Variants of a minibinder against the phospholipase C PLAT domain

The target is the PLAT domain of phospholipase C from Clostridium novyi.

Target sequence: NGLMVVIKTANEIAAGTDDYVYFGIERKDGTVQEWTLDNPGNDFEANQEDTYILKIKKPSIKFSDINRMWIRKANFTPVSDDWKVKGIKVIADGSVQYEKQINKWIHGNEKYYIN

Starting binder sequence: VSHREDFEEALAYLSDKLGVTLTFADFMAGARASGHRFSLAELLPDGSALWRELFADFPIIHRVRDHEVTAWMTDDGDFVFRADNHNVVVKDEQ

In silico complex, binder last:
Amino acid sequence: NGLMVVIKTANEIAAGTDDYVYFGIERKDGTVQEWTLDNPGNDFEANQEDTYILKIKKPSIKFSDINRMWIRKANFTPVSDDWKVKGIKVIADGSVQYEKQINKWIHGNEKYYIN
Amino acid sequence: VSHREDFEEALAYLSDKLGVTLTFADFMAGARASGHRFSLAELLPDGSALWRELFADFPIIHRVRDHEVTAWMTDDGDFVFRADNHNVVVKDEQ
Repeated sequence: NGLMVVIKTANEIAAGTDDYVYFGIERKDGTVQEWTLDNPGNDFEANQEDTYILKIKKPSIKFSDINRMWIRKANFTPVSDDWKVKGIKVIADGSVQYEKQINKWIHGNEKYYIN
Repeated sequence: VSHREDFEEALAYLSDKLGVTLTFADFMAGARASGHRFSLAELLPDGSALWRELFADFPIIHRVRDHEVTAWMTDDGDFVFRADNHNVVVKDEQ
């Protein structure tokens, strides 16, 4: 049992990023987990769809256990490689549970809550 | 959940995105034809060591219709499948 996260980078010049990208959750019991999504030189290119199948250790998780979700960028160098996110889907429990059109630039070391 | 089930889930997802059929068996046959070495144990669904050996020498490249699917394992143990503008990653446990 796990999560599948689908992230679309905007189809605009320089929308992609080579910075570090994370997906995170906070459970209703207060526990926090982040996954590293970066695959240097291959992910988060302009107009690219990046799908991450995330494994969740025990206890298994239902979507109803999640309080907050976010994406977070962290600068790889001192100069931010800003990232324009078109949207995100979160798939759990066998179906799409959450979907958001974002259409925003993620700057610097920003943490962007999707819910 | 076995590594094979995770691999097959990723292939099914990518198959749907590309409008083709990518099966584990067809993908493995392509890998053998490309020179990847396998032991008999590589065919067991729960053999975690086999999955790193499967990618030990080079990425697996498989062609179906007009698509070229590239698959590899990262140093962190993630499976990565790339075709067209789709990137599908199975994250290893961290």

All structures and binding outcomes here are computed predictions, and none comes from an assay.

If the starting binder undergoes E9L, its complex with the target is predicted to form less readily. E9, on the binder's first helix, rests against target I53, and leucine there also reaches target M4. That looks like a sensible hydrophobic match, but hydrogen bonds from binder Y13 to target T51 and from binder R82 to target Q48 disappear, which may outweigh the gain. The start remains the working design.

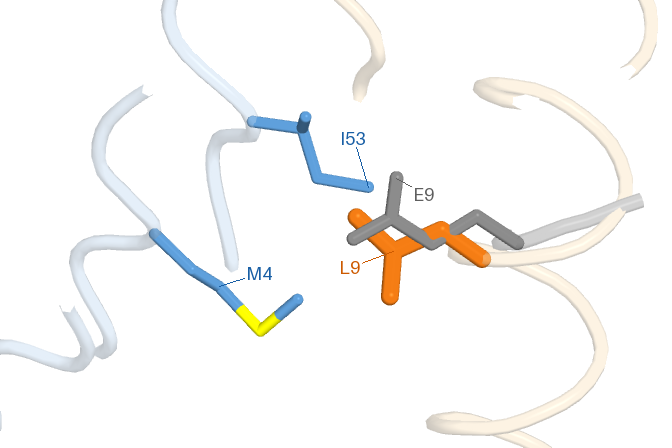
E9L beside target M4 and I53, with the old side chain in gray, the new one in orange and the target's residues in blue. In every panel, a dashed line is a polar contact in that particular model; the text follows the consensus of the predictions, so the two can differ.

After D6Y/W72Q/V80Y/V90L, predicted binding is greatly reduced. In the working design, binder D6 forms a salt bridge with target K55 and binder V90 lies against target I53, while the other changed positions contribute little contact. Tyrosine cannot supply the aspartate's charge, but the variant has no reliable placement on the target, so its contacts cannot be read and no single change can be blamed.

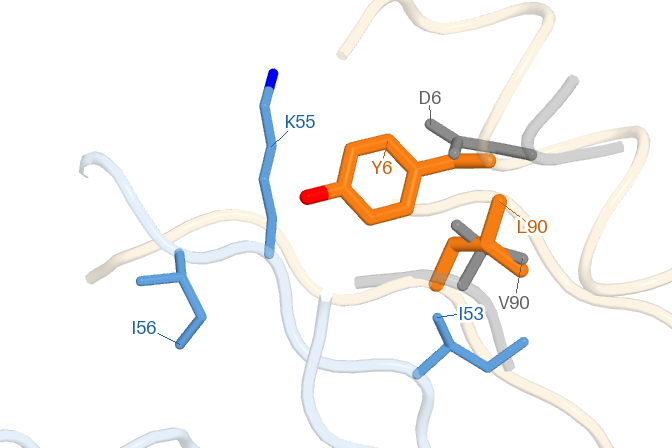
D6Y and V90L with target I53, K55 and I56.

Carrying D6W/Y13H/H86T/V89L, the binder is expected to bind far worse than the working design. Tryptophan trades the salt bridge for packing against target N1, I53 and K55, and histidine preserves the tyrosine's contacts with target M4 and T51. On the binder's fourth strand, T86 loses the hydrogen bond to target E49, while L89 keeps its backbone pairing and its contact with target Y52 and adds target N39. The lost polar interactions are plausible causes, though this step cannot separate them from the rest.

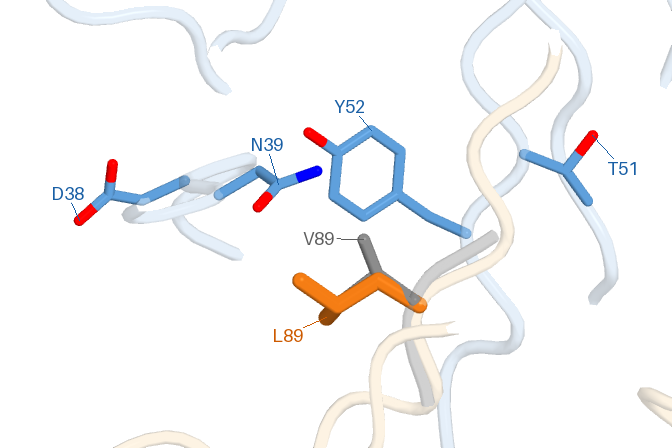
V89L with target D38, N39, T51 and Y52.

Swapped into the working design, A10M severely impairs modelled binding. This alanine on the first helix only grazes target I53, and with methionine the binder no longer settles into a trustworthy pose. The likely reading is that there is too little room for a long side chain.

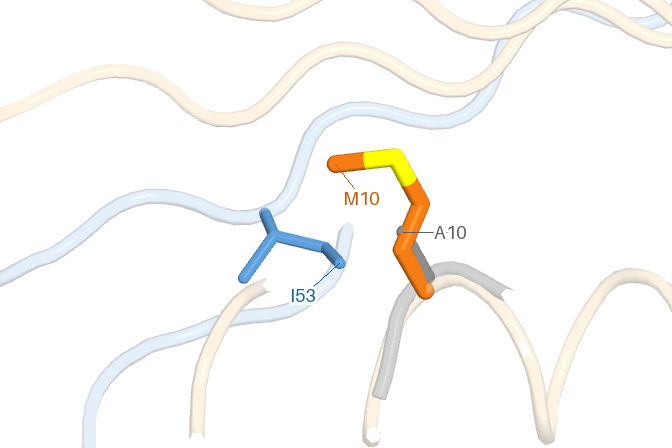
A10M with target I53.

For K17H, predicted affinity is down. Binder K17, further along the same helix, makes a salt bridge with target E49 while sitting near the like charge of target K89. The shorter, mostly neutral histidine hardly reaches either, which suggests that at this stage the attraction is worth more than the repulsion costs.

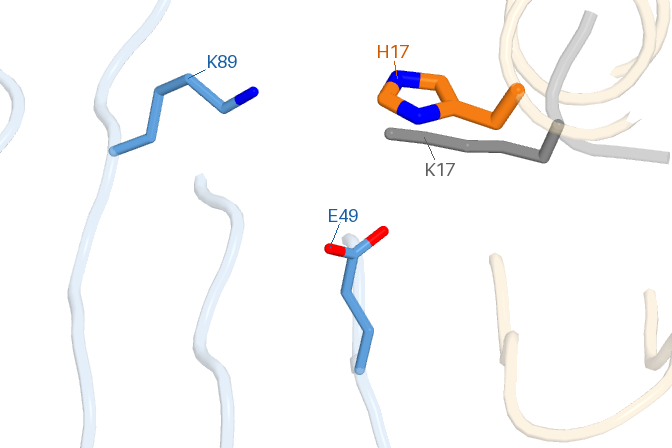
K17H with target E49 and K89.

When Q94L is introduced, the computed complex is weaker. The binder's terminal glutamine has a backbone hydrogen bond to target K57, whereas leucine finds no lasting contact. Binder H86, N87 and V88 also lose their packing against target E49, D50 and T51, so the change may slightly unseat the fourth strand.

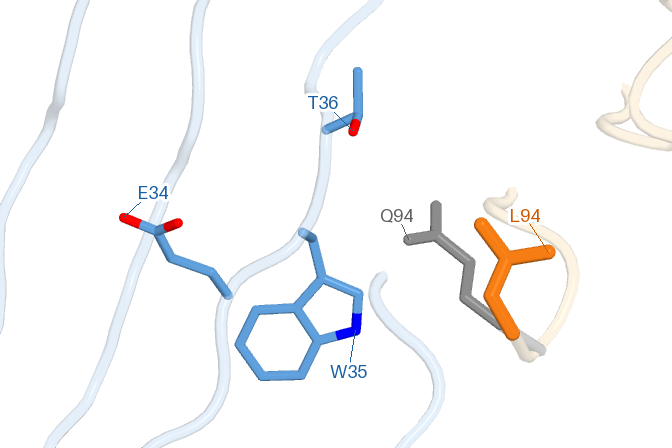
Q94L with target E34, W35 and T36.

If the binder takes on D6L, the complex is expected to form less readily. Leucine still lies against target K55 but cannot pair with its charge. Elsewhere, binder N87 gains a hydrogen bond to the backbone of target N42, and binder D76 and D78 come close to the similarly negative target D38. The penalty could come from that repulsion as well as from the missing salt bridge.

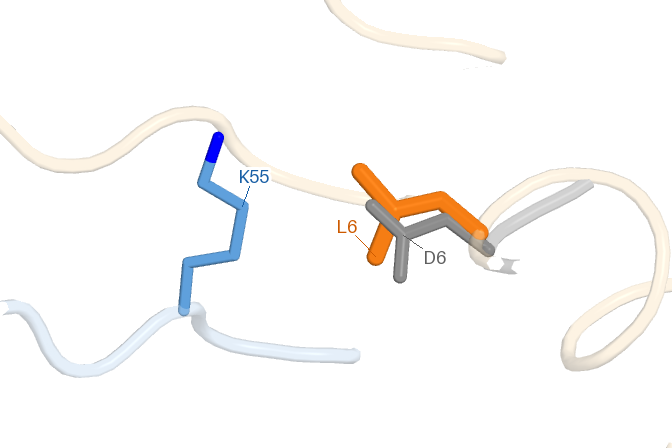
D6L with target K55.

Modelled binding after T74H/N87Y/K91Y/Q94Y is sharply reduced. Binder N87 and K91 ordinarily pair through their backbones with the target strand running from E49 to I53. N87 also hydrogen-bonds to target D50, and K91 lies across target Y52 and L54. Bulky rings may disrupt this arrangement, but the new pose is too uncertain to show it or to single out a change.

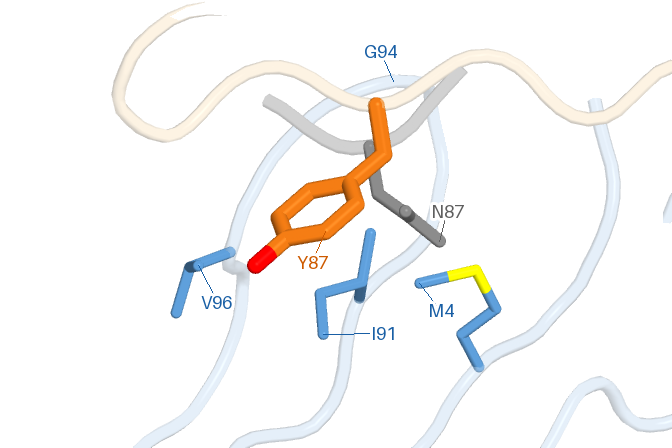
N87Y, with the old binder laid onto the new pose and target M4, I91, G94 and V96 drawn.

With W72H/V88T/V89I/K91Q, the binder is predicted to bind far worse than the working design, which is still the starting sequence. Apart from W72H, these changes fall in the pairing segment, where binder V88 contacts target T51 and binder V89 and K91 both meet target Y52. The substitutions there look mild, yet no dependable pose remains. The segment may need a close fit, although an effect of W72H on the binder's fold is also possible.

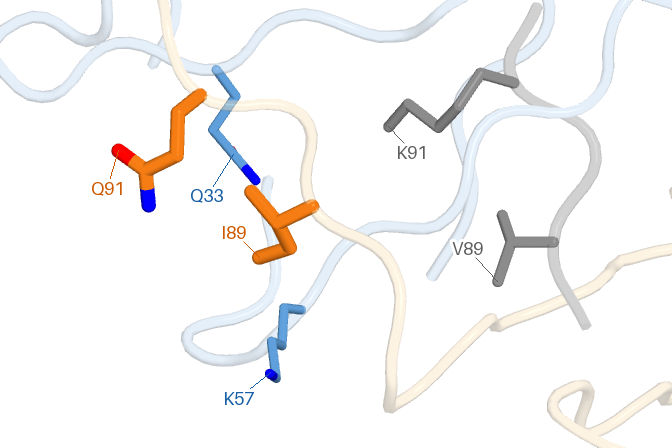
V89I and K91Q, with the old binder laid onto the new pose and target Q33 and K57 drawn.

Placed in the working design, E93F boosts predicted binding. The glutamate, in the binder's tail, only brushes target K55 and K57, and phenylalanine just skims K55. Binder V90 even loses its packing against target I53, so the contacts do not explain the gain. E93F is carried forward.

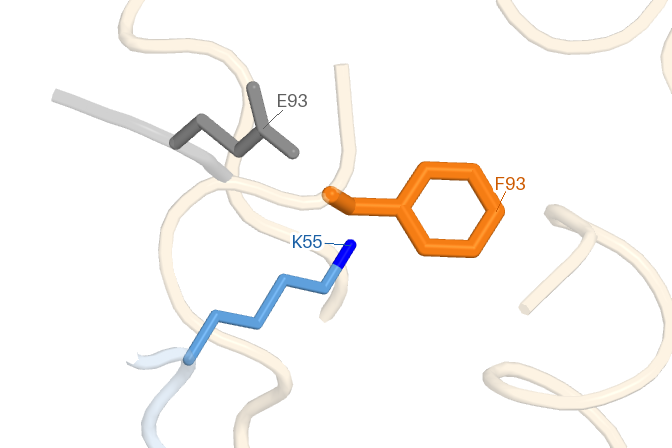
E93F, with the old binder laid onto the new pose and target K55 drawn.

For V1Q/E9L/F79L/V90I, computed affinity is slightly up. Binder positions 1 and 79 have no persistent contact with the target before or after. L9 again spans target M4 and I53, and the larger I90 regains the packing against I53. Better coverage of this hydrophobic patch may help, but E9L was unfavorable alone in the starting binder, and none of these changes can take the credit individually. All four join the working design.

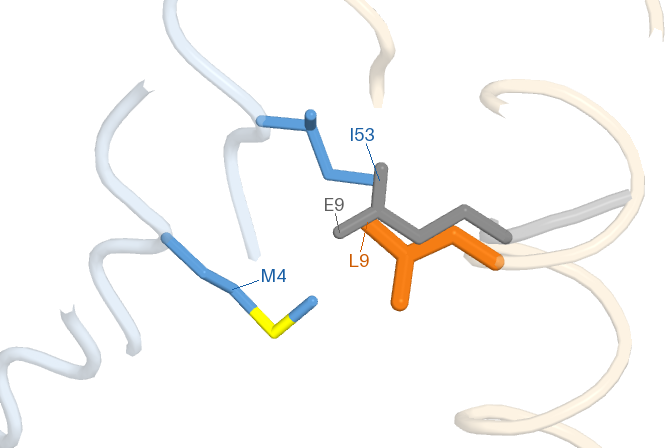
E9L with target M4 and I53.

Once P45E is introduced, the modelled complex is tighter. Neither proline nor glutamate at this binder loop position keeps any contact with the target, so the interface offers no explanation. An effect on loop conformation or overall charge is conceivable. P45E is kept.

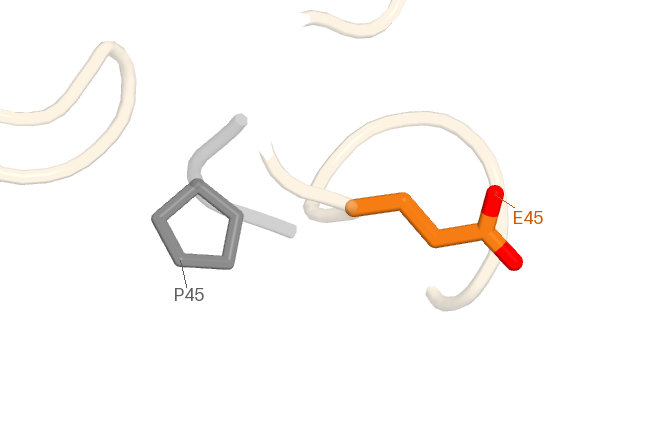
P45E, with the old binder laid onto the new pose and no target residue near enough to draw.

If this updated binder undergoes D6L, the complex is predicted to form about as readily. The salt bridge to target K55 goes, and leucine makes only glancing contact with target I53 and K55. This time binder D76 and D78 make no new approach to target D38, which may be why the earlier penalty is absent. The salt bridge seems dispensable in this background, but the working design retains D6.

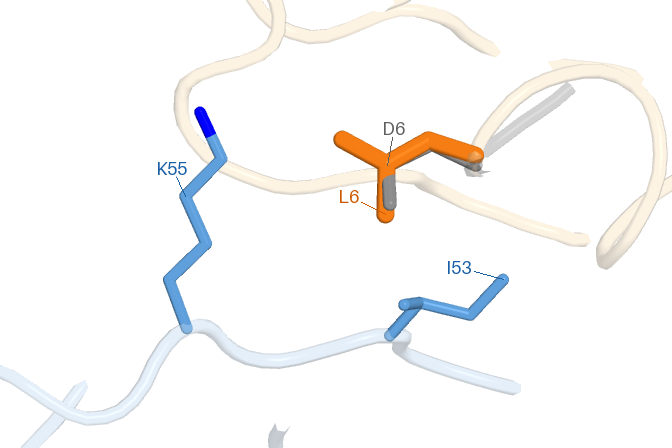
D6L with target I53 and K55.

Predicted binding after V89S is greatly reduced. Serine keeps the fourth strand's backbone hydrogen bonds to target T51 and I53, still touches target Y52, and adds a hydrogen bond to target N39. In the tail, binder D92 exchanges its backbone hydrogen bond to target K55 for simple packing. Valine favors a strand conformation and offers an aromatic neighbor more hydrophobic surface, and the new polar contact probably replaces neither advantage. V89 stays.

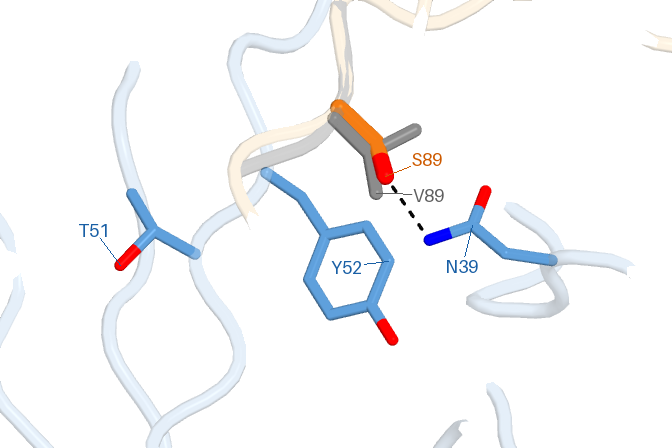
V89S with target N39, T51 and Y52.

Carrying F24L/S48T/N85D/H86K, the binder is expected to bind worse than the working design. Binder positions 24 and 48 make no sustained contact with the target. D85 keeps the backbone pairing with target E49 and gains a salt bridge to target K8, but gives up the hydrogen bond to the backbone of target N47. K86, despite its complementary charge, scarcely reaches target E49, which histidine both hydrogen-bonded to and lay against. These losses may outweigh the new charge pair, though no change is isolated, and the set is not kept.

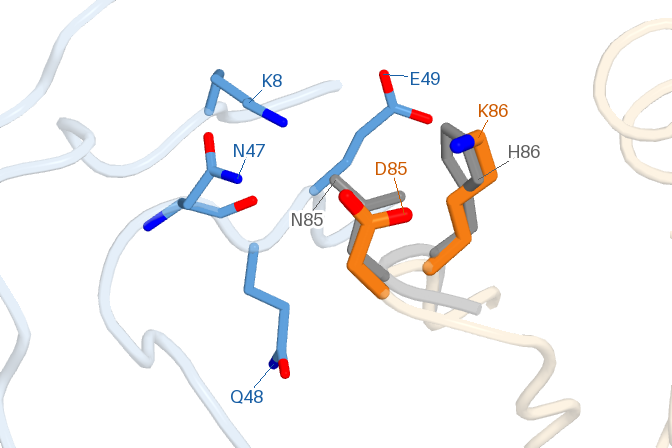
N85D and H86K with target K8, N47, Q48 and E49.

The best design overall carries V1Q/E9L/P45E/F79L/V90I/E93F. It is predicted to bind far better than the start, and its interface is modelled with confidence.

Final binder sequence: QSHREDFELALAYLSDKLGVTLTFADFMAGARASGHRFSLAELLEDGSALWRELFADFPIIHRVRDHEVTAWMTDDGDLVFRADNHNVVIKDFQ

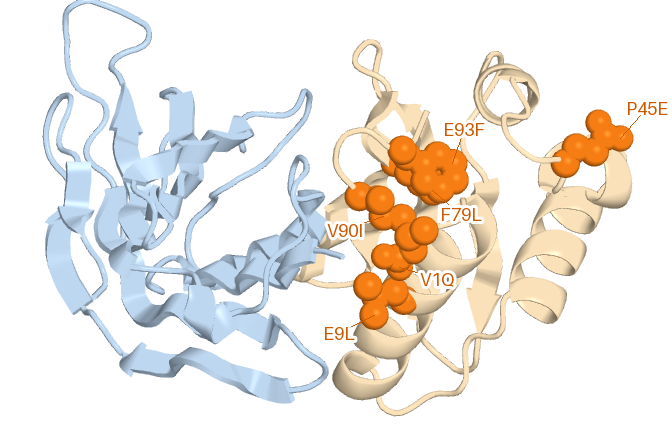
The whole final complex, with the target in pale blue, the binder in pale orange and the side chains that differ from the start as orange spheres.

The predictions favor a binder that pairs its backbone with the target strand from E49 to I53, here through binder residues 85, 87, 89 and 91. The side chains follow the target's chemistry along that strand. At the polar end, binder N85, H86 and N87 hydrogen-bond to target N47, E49 and D50, with binder R82 reaching target Q48. Further on, binder V88 and V89 cover target T51 and Y52, and the long side chain of binder K91 lies over target Y52 and L54. The clearest preference in this segment is for valine over serine at 89, since the other positions change only in groups.

On the binder's first helix, the favored arrangement has a small residue at 10 and Y13 against target M4, V6 and T51. Leucine at 9 covers target M4 and I53 but is favored only in combination. Aspartate at 6 pairs with target K55, with a value that depends on the background. Lysine at 17 is preferred to histidine in the starting binder, although its salt bridge is absent from the final model. The predictions also favor binder F93 and E45, for reasons the contacts do not reveal. They weigh against methionine at 10, leucine at 94 and changing several residues of the pairing segment at once, and they give no reason to trust an added hydrogen bond or salt bridge that comes at the expense of the existing fit.